# Side-chain replacements in a minibinder against a Dietzia STAS domain

The target is a STAS domain-containing protein from Dietzia, and the sequence shown may be a single domain of it. Its binding site comprises a strand near the N terminus, a neighboring helix and adjoining loops. All structures and changes in binding described here come from computation, not experiment.

Target sequence: MKHSLHVLIRVGSHPGPVRVEAEGCLTAASATDLIRIIDHGARLDGCSRVWVDLFSLDHMDLSGVAALKDHARRHQAVAPHLPRLEIFAPTMPRPCDAAVCVHPFAGTDFSVAAVTR

Starting design: MDLIFVLLASFIFDLFKDDIVYAELEDDEDRRILKAKAYLPDPPPRWINATVYYYPKTGEYEIYFEIPQ

This is the structural model for those sequences.
């Protein structure tokens, strides 16, 4: 089972929400990386709020999801005038396999269809 | 250079700062691409790949991160 986290930030041509989509596995460790990405994503020009979509994750640890939700709460409390962070997660997360996934690094993109080169 | 693409490059360098090991620019017919690789020494030490796709015709962009664990 893979423990890689893949994150896609999608931004349209108009000011509005920044969509952050996560795939793969979310652990307490990778949640730290995702939080860093989310915080920087909120600084993108024209961002009115950040939508974090966790419904495409294969697995997630409760500690990782809790860290994200705690972060979003603190962010709103400390700086309510900054873009709001909204976390969308399934109600019954599937925990990651306890086995450590050690894979050779593969530079595989998300399954987005490429335009002809 | 497109101002939006410059701002996206700044976003990547600001996110990873001194941990960037490699970065390169690619263009294809319909988009501009920035690829960056960072090595984060924090436990657990790990490579992070980032790829920015910018679509000048629409002004849309996507940023992909791969964080192996």
């Amino acid at each position: 089972m893979k423990h890689s986290l893949h994150v896609l930030i999608r931004v349209g041509s108009h000011p509005g929400p920044v969509r952050v989509e996560a795939e793969g596995c979310l652990t307490a460790a990778s949640a730290t990386d995702l939080i860093r990405i989310i915080d920087h994503g909120a600084r993108l020009d024209g961002c009115s709020r950040v939508w974090v979509d966790l419904f495409s994750l294969d697995h997630m640890d409760l500690s990782g999801v809790a860290a994200l939700k705690d972060h979003a709460r603190r962010h709103q409390a400390v700086a309510p005038h900054l873009p709001r962070l909204e976390i969308f997660a399934p109600t019954m997360p599937r925990p990651c396999d306890a086995a450590v996934c050690v894979h050779p690094f593969a530079g595989t993109d998300f399954s987005v269809a490429a335009v002809t080169r | 250079m497109d101002l939006i693409f410059v701002l996206l490059a700044s976003f990547i360098f600001d996110l990873f700062k001194d941990d960037i090991v490699y970065a390169e620019l690619e263009d294809d017919e319909d988009r501009r691409i920035l690829k960056a690789k960072a090595y984060l020494p924090d436990p657990p030490p790990r490579w992070i790949n980032a790829t920015v796709y910018y679509y000048p015709k629409t002004g849309e962009y996507e940023i992909y991160f791969e964080i192996p664990q």

In the 69-residue starting design, binder strand 4 pairs with the target strand through backbone hydrogen bonds from Y61, I63, F65 and I67 to target V11, I9, V7 and L5, respectively. Binder helix 1 lies against the target helix, and binder R46 forms a salt bridge with target D33. Each trial modifies the baseline, the best design so far, which is initially the starting design. All replacements are in the binder.

## Trial 1: L15K and E29Y

L15, in helix 1, rests against target R36 and H40, while loop residue E29 makes no lasting contact. With L15K and E29Y, predicted binding deteriorates. K15 keeps H40 but loses R36, and Y29 stays off the target. A positive charge near R36 may be unfavorable, although this trial cannot separate the two replacements.

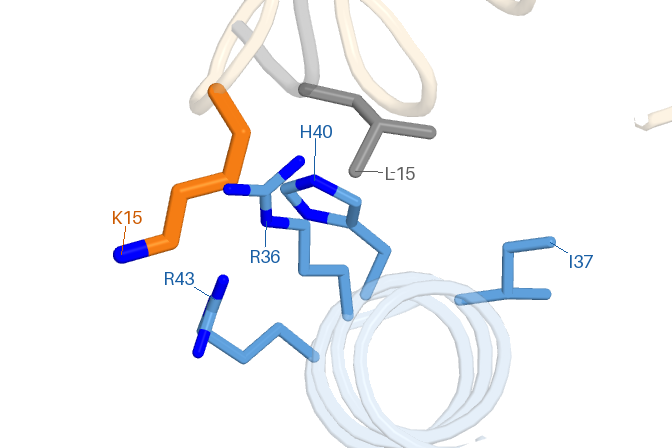
L15K near target R36 and H40, with the old side chain gray, the new one orange and target residues blue. Each close-up shows one of several predicted models, with close polar atoms joined by dashes; the description keeps to bonds found in a majority of the models.

## Trial 2: L15P and E26W

L15P replaces the same leucine, and E26W changes a loop residue with no stable target contact. The variant is predicted to underperform the baseline. P15 retains only H40, and W26 does not engage the target. Binder F16 gains target I37, while binder F65 loses side-chain contact with target V7. Proline may distort the helix, but its effect is not isolated.

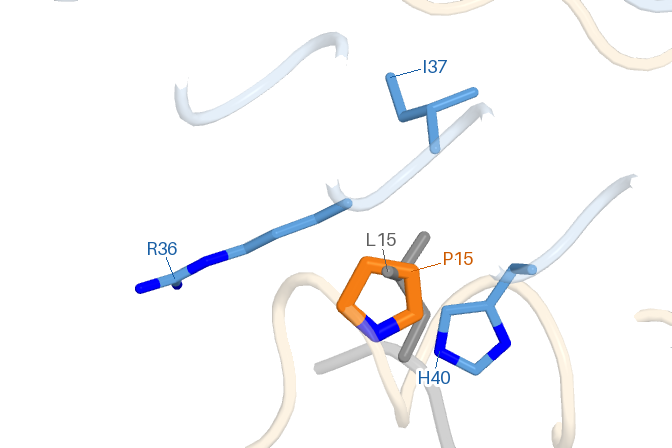
L15P near target R36, I37 and H40.

## Trial 3: F11L

F11, in helix 1, lies against target H40, G41 and L44. Carrying F11L, the binder is expected to attach less firmly. L11 only grazes H40. Leucine is hydrophobic too, but probably lacks the reach and flat face needed to cover the surface around the small G41.

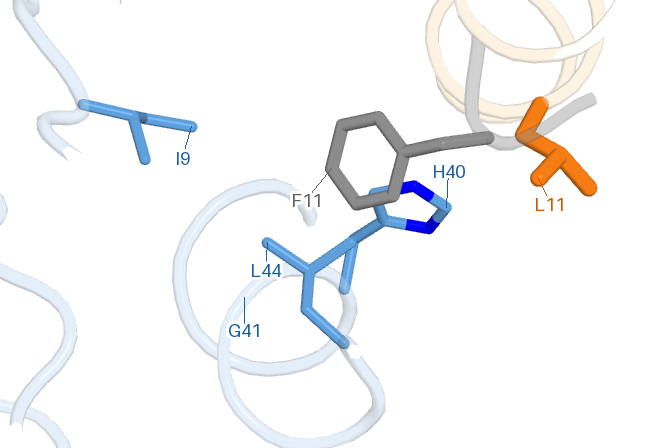
F11L near target H40, G41 and L44.

## Trial 4: F65R

F65, in strand 4, hydrogen-bonds to the backbone of target V7 and contacts V7, I9 and I37. Set against the baseline, F65R shows far inferior predicted binding. The complex cannot be modelled reliably, so its contacts are unknown. Arginine would put a charge in the hydrophobic groove between the target strand and helix, likely at a high cost in lost hydration.

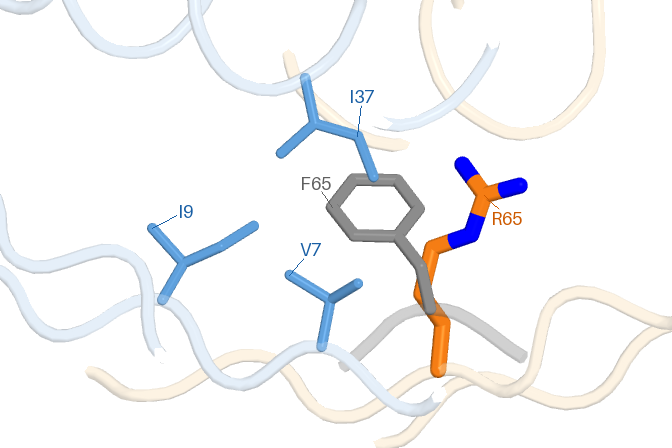
F65R near target V7, I9 and I37.

## Trial 5: Y64I

Y64 points from the opposite face of strand 4 and touches target L8. In the Y64I variant, predicted recognition of the target is about equal to that of the baseline, which is retained. I64 still meets L8, suggesting that this contact does not require an aromatic ring.

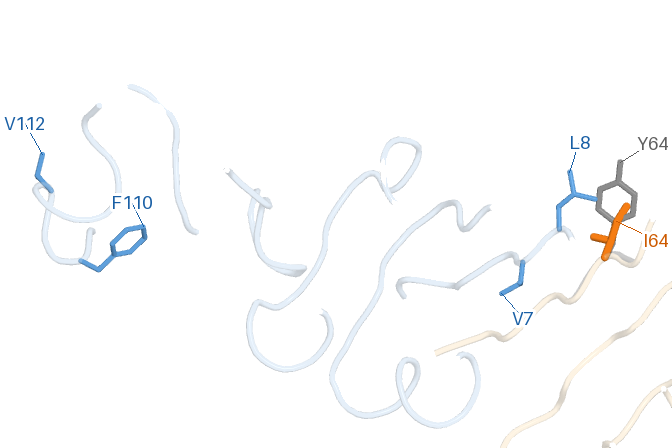
Y64I near target V7, L8, F110 and V112.

## Trial 6: I63T

I63, in strand 4, meets target I9 through both backbone and side chain. With I63T, computed binding weakens. T63 preserves both interactions, and new hydrogen bonds form from binder T58 and Q69 to target S13 and H3, but binder F65 loses side-chain contact with target V7. The smaller, more polar threonine probably suits the hydrophobic groove less well.

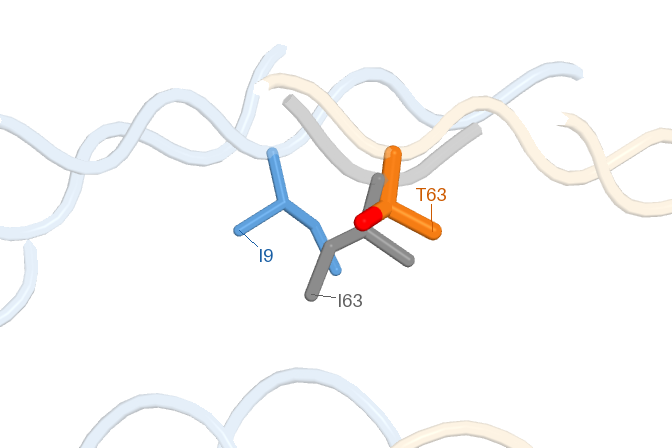
I63T near target I9.

## Trial 7: I67V

I67, near the end of strand 4, pairs with the backbone of target L5 and touches L5 and D33. The I67V binder is predicted to fall short of the baseline. V67 keeps the same partners, so the contacts alone do not explain the decline. Valine is one carbon smaller and may fill the space less completely.

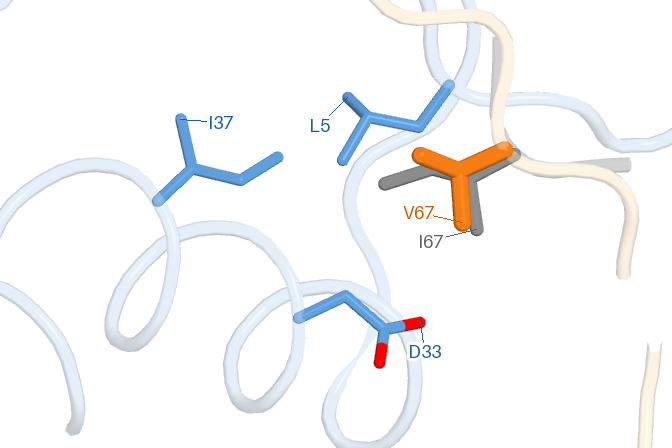
I67V near target L5, D33 and I37.

## Trial 8: L15K

L15K now alone replaces the leucine that lies against target R36 and H40. This binder is expected to hold the target less firmly. K15 merely brushes both residues, and new hydrogen bonds from binder F11 and T58 to target H40 and S13 do not compensate. Lost nonpolar contact and repulsion from R36 are plausible causes, and E29Y is not needed to explain trial 1.

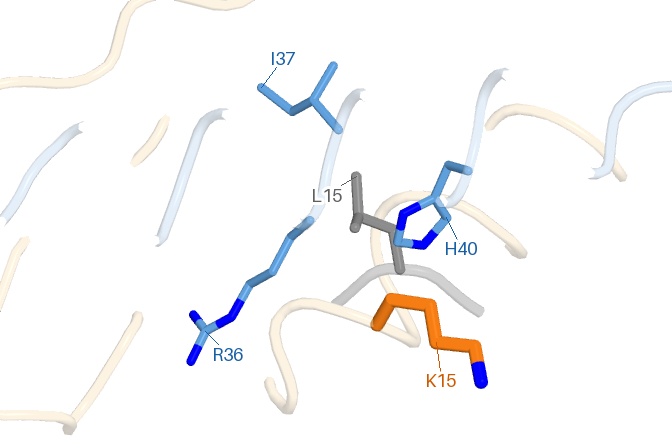
L15K near target R36, I37 and H40.

## Trial 9: N49H

N49, in strand 3, has no persistent contact with the target. Predicted binding of the N49H variant is essentially indistinguishable from the baseline, and the replacement is not kept. H49 also stays clear of the target, which likely explains the lack of effect.

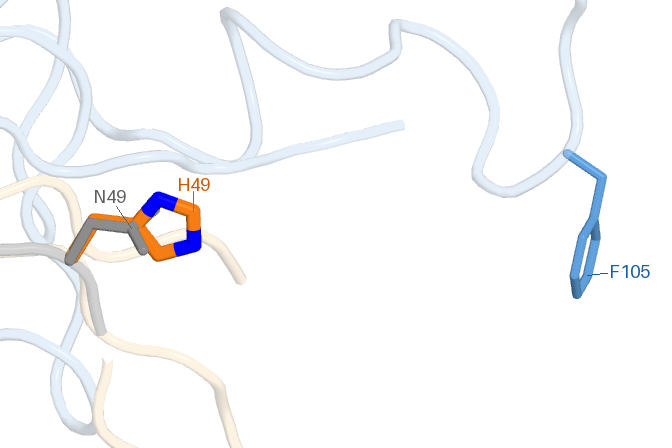
N49H near target F105.

## Trial 10: F11D

F11D removes the ring that covers target H40, G41 and L44. Modelled recognition of the target is poorer than in the baseline. D11 makes no lasting contact, and binder E66 loses target H6. Together with F11L, this suggests that the patch favors a large nonpolar side chain, which the short, charged aspartate cannot supply.

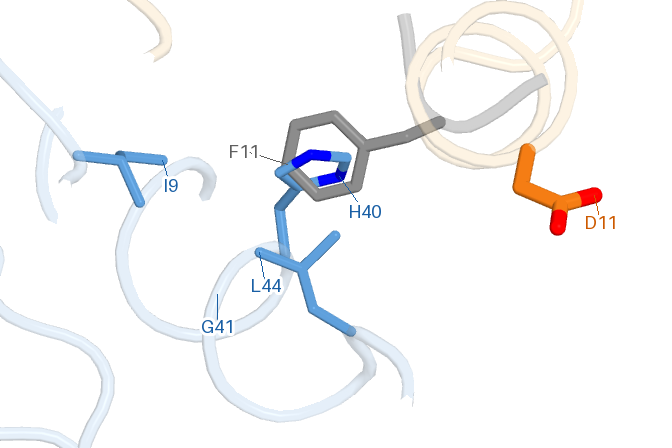
F11D near target H40, G41 and L44.

## Trial 11: D28N and Y64F

D28N alters a loop residue with no stable target contact, and Y64F removes the hydroxyl from the tyrosine touching target L8. Predicted binding declines. N28 stays off the target, while F64 keeps L8 and adds H6. These contacts do not account for the loss, which could stem from either replacement.

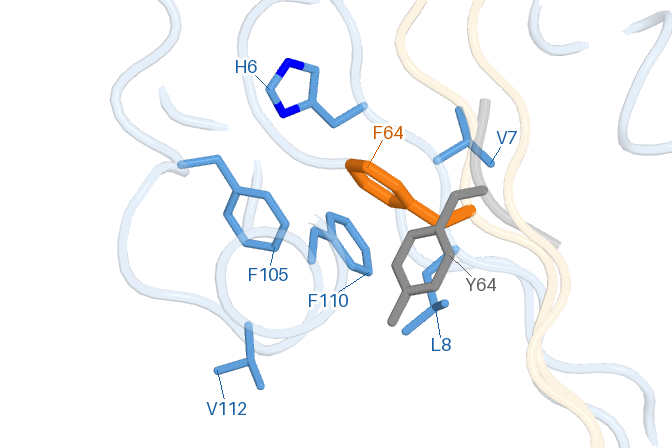
Y64F near target H6, V7 and L8.

## Trial 12: E62R and I67H

Both replacements fall in strand 4, where E62 touches target L8 and forms a salt bridge with R10, and I67 meets target L5 and D33. The variant is predicted to underperform the baseline by a wide margin, and its placement on the target is uncertain. R62 would turn attraction to R10 into repulsion, and H67 would bring a polar ring beside L5. Either or both could be responsible.

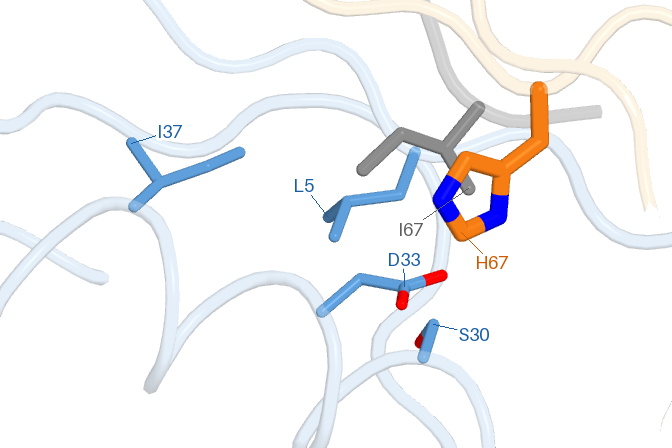
I67H near target L5, D33 and I37.

## Trial 13: Y61F and F65N

In strand 4, Y61 pairs with target V11 and touches V11 and L44, while F65 sits among target V7, I9 and I37. Carrying Y61F and F65N, the binder is expected to attach far less firmly, and no dependable arrangement of the complex emerges. A small polar residue in the hydrophobic groove is a plausible cause, in line with F65R, but Y61F may also contribute.

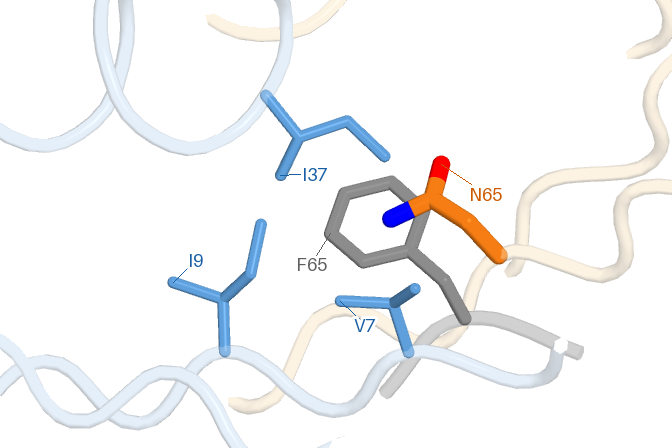
F65N near target V7, I9 and I37.

## Trial 14: Y64H

Y64H substitutes a smaller ring for the tyrosine against target L8. Predicted binding proves superior, and this variant becomes the baseline. H64 touches L8 just as tyrosine and isoleucine do, so the contacts leave the gain unexplained. A compact polar ring may suit this face of the paired strands.

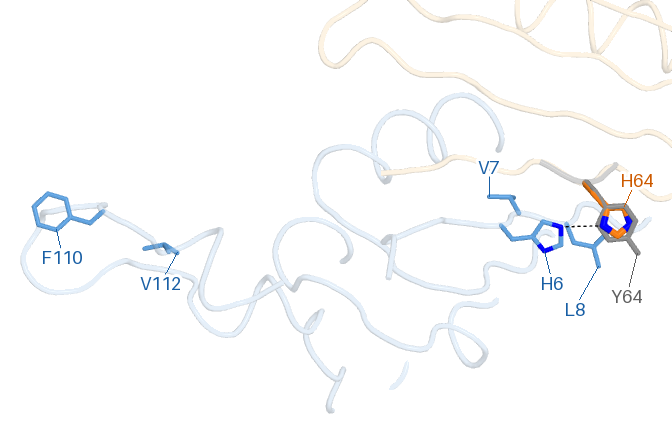
Y64H near target H6, V7 and L8.

## Trial 15: D14S and I67M

D14, in helix 1, only skims target H40, and I67 meets target L5 and D33. With D14S and I67M, computed recognition is poorer than in the Y64H baseline. S14 remains marginal, while M67 keeps isoleucine's interactions and also reaches target V7 and I37. Flexible methionine may support the strand less well than β-branched isoleucine, though D14S could equally be responsible.

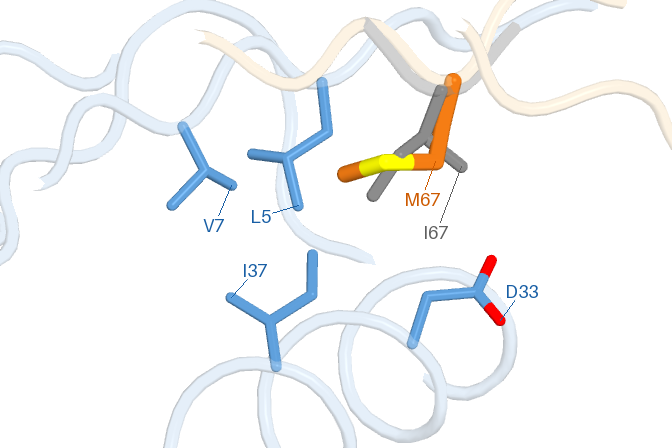
I67M near target L5, V7, D33 and I37.

## Trial 16: L15I

L15I changes the branching of the side chain against target R36 and H40. Predicted binding deteriorates. I15 keeps H40 but trades R36 for I37, and binder Y61 loses target L44. Every substitute tried here loosens or loses the R36 contact, suggesting that leucine's shape matters as well as its hydrophobicity.

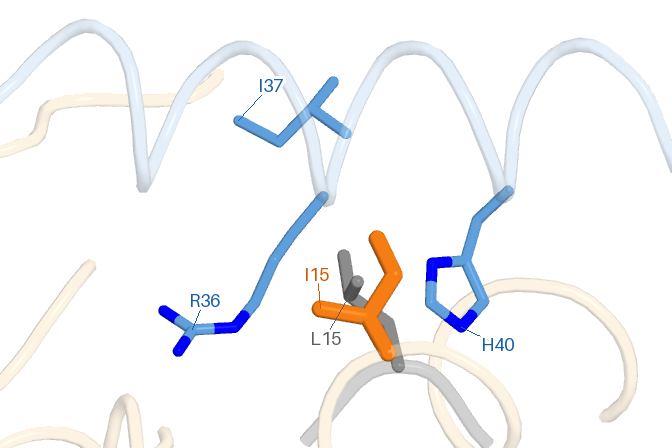
L15I near target R36, I37 and H40.

## Trial 17: L7E and P44H

L7, in helix 1, makes only glancing contact with target D45, and loop residue P44 has no stable contact. The variant with L7E and P44H is predicted to outperform the baseline, and both replacements are kept. E7 lies against D45 and hydrogen-bonds to its backbone, H44 grazes target A29, and binder L15 gains target I37. The hydrogen bond may outweigh repulsion between the two acidic side chains, but neither replacement is tested alone.

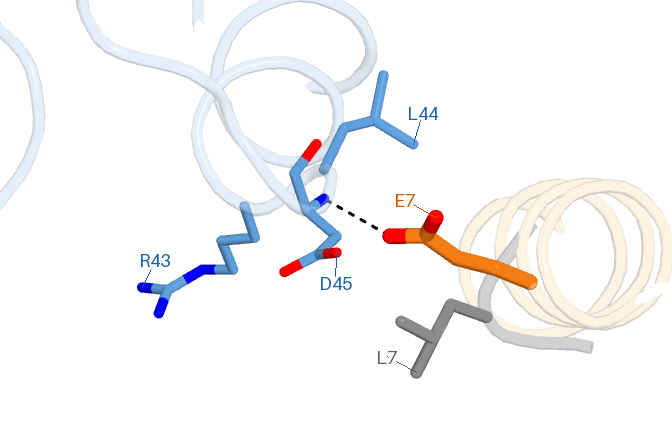
L7E near target R43, L44 and D45.

## The final design

The best design carries L7E, P44H and Y64H. It is predicted to bind far better than the starting design, and its interface is modelled with confidence.

Final design: MDLIFVELASFIFDLFKDDIVYAELEDDEDRRILKAKAYLPDPHPRWINATVYYYPKTGEYEIHFEIPQ

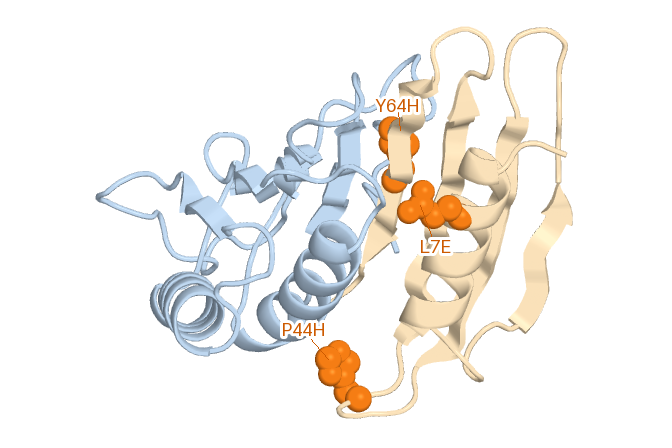
The final complex, with the target pale blue, the binder pale orange and side chains that differ from the start as orange spheres.

## What the target wants from a binder

The predictions favor a binder strand that pairs with target L5, V7, I9 and V11 and directs hydrophobic side chains toward the target helix. Binder F65 appears central, with isoleucine preferred at 63 and 67. Y61 and the R46 salt bridge to target D33 persist, though neither is tested alone. On the strand's other face, histidine is the best residue tried at 64.

In binder helix 1, the predictions favor a large aromatic residue at 11, covering target H40, G41 and L44, and leucine at 15, against target R36, I37 and H40. A side chain at 7 that hydrogen-bonds to the backbone of target D45 may help, although the evidence comes only from L7E combined with P44H.

The predictions argue against charged or polar residues in the hydrophobic groove, smaller side chains at binder positions 11, 63 and 67, and, less certainly, positive charges facing target R10 or R36. Additional contacts alone do not ensure stronger predicted binding.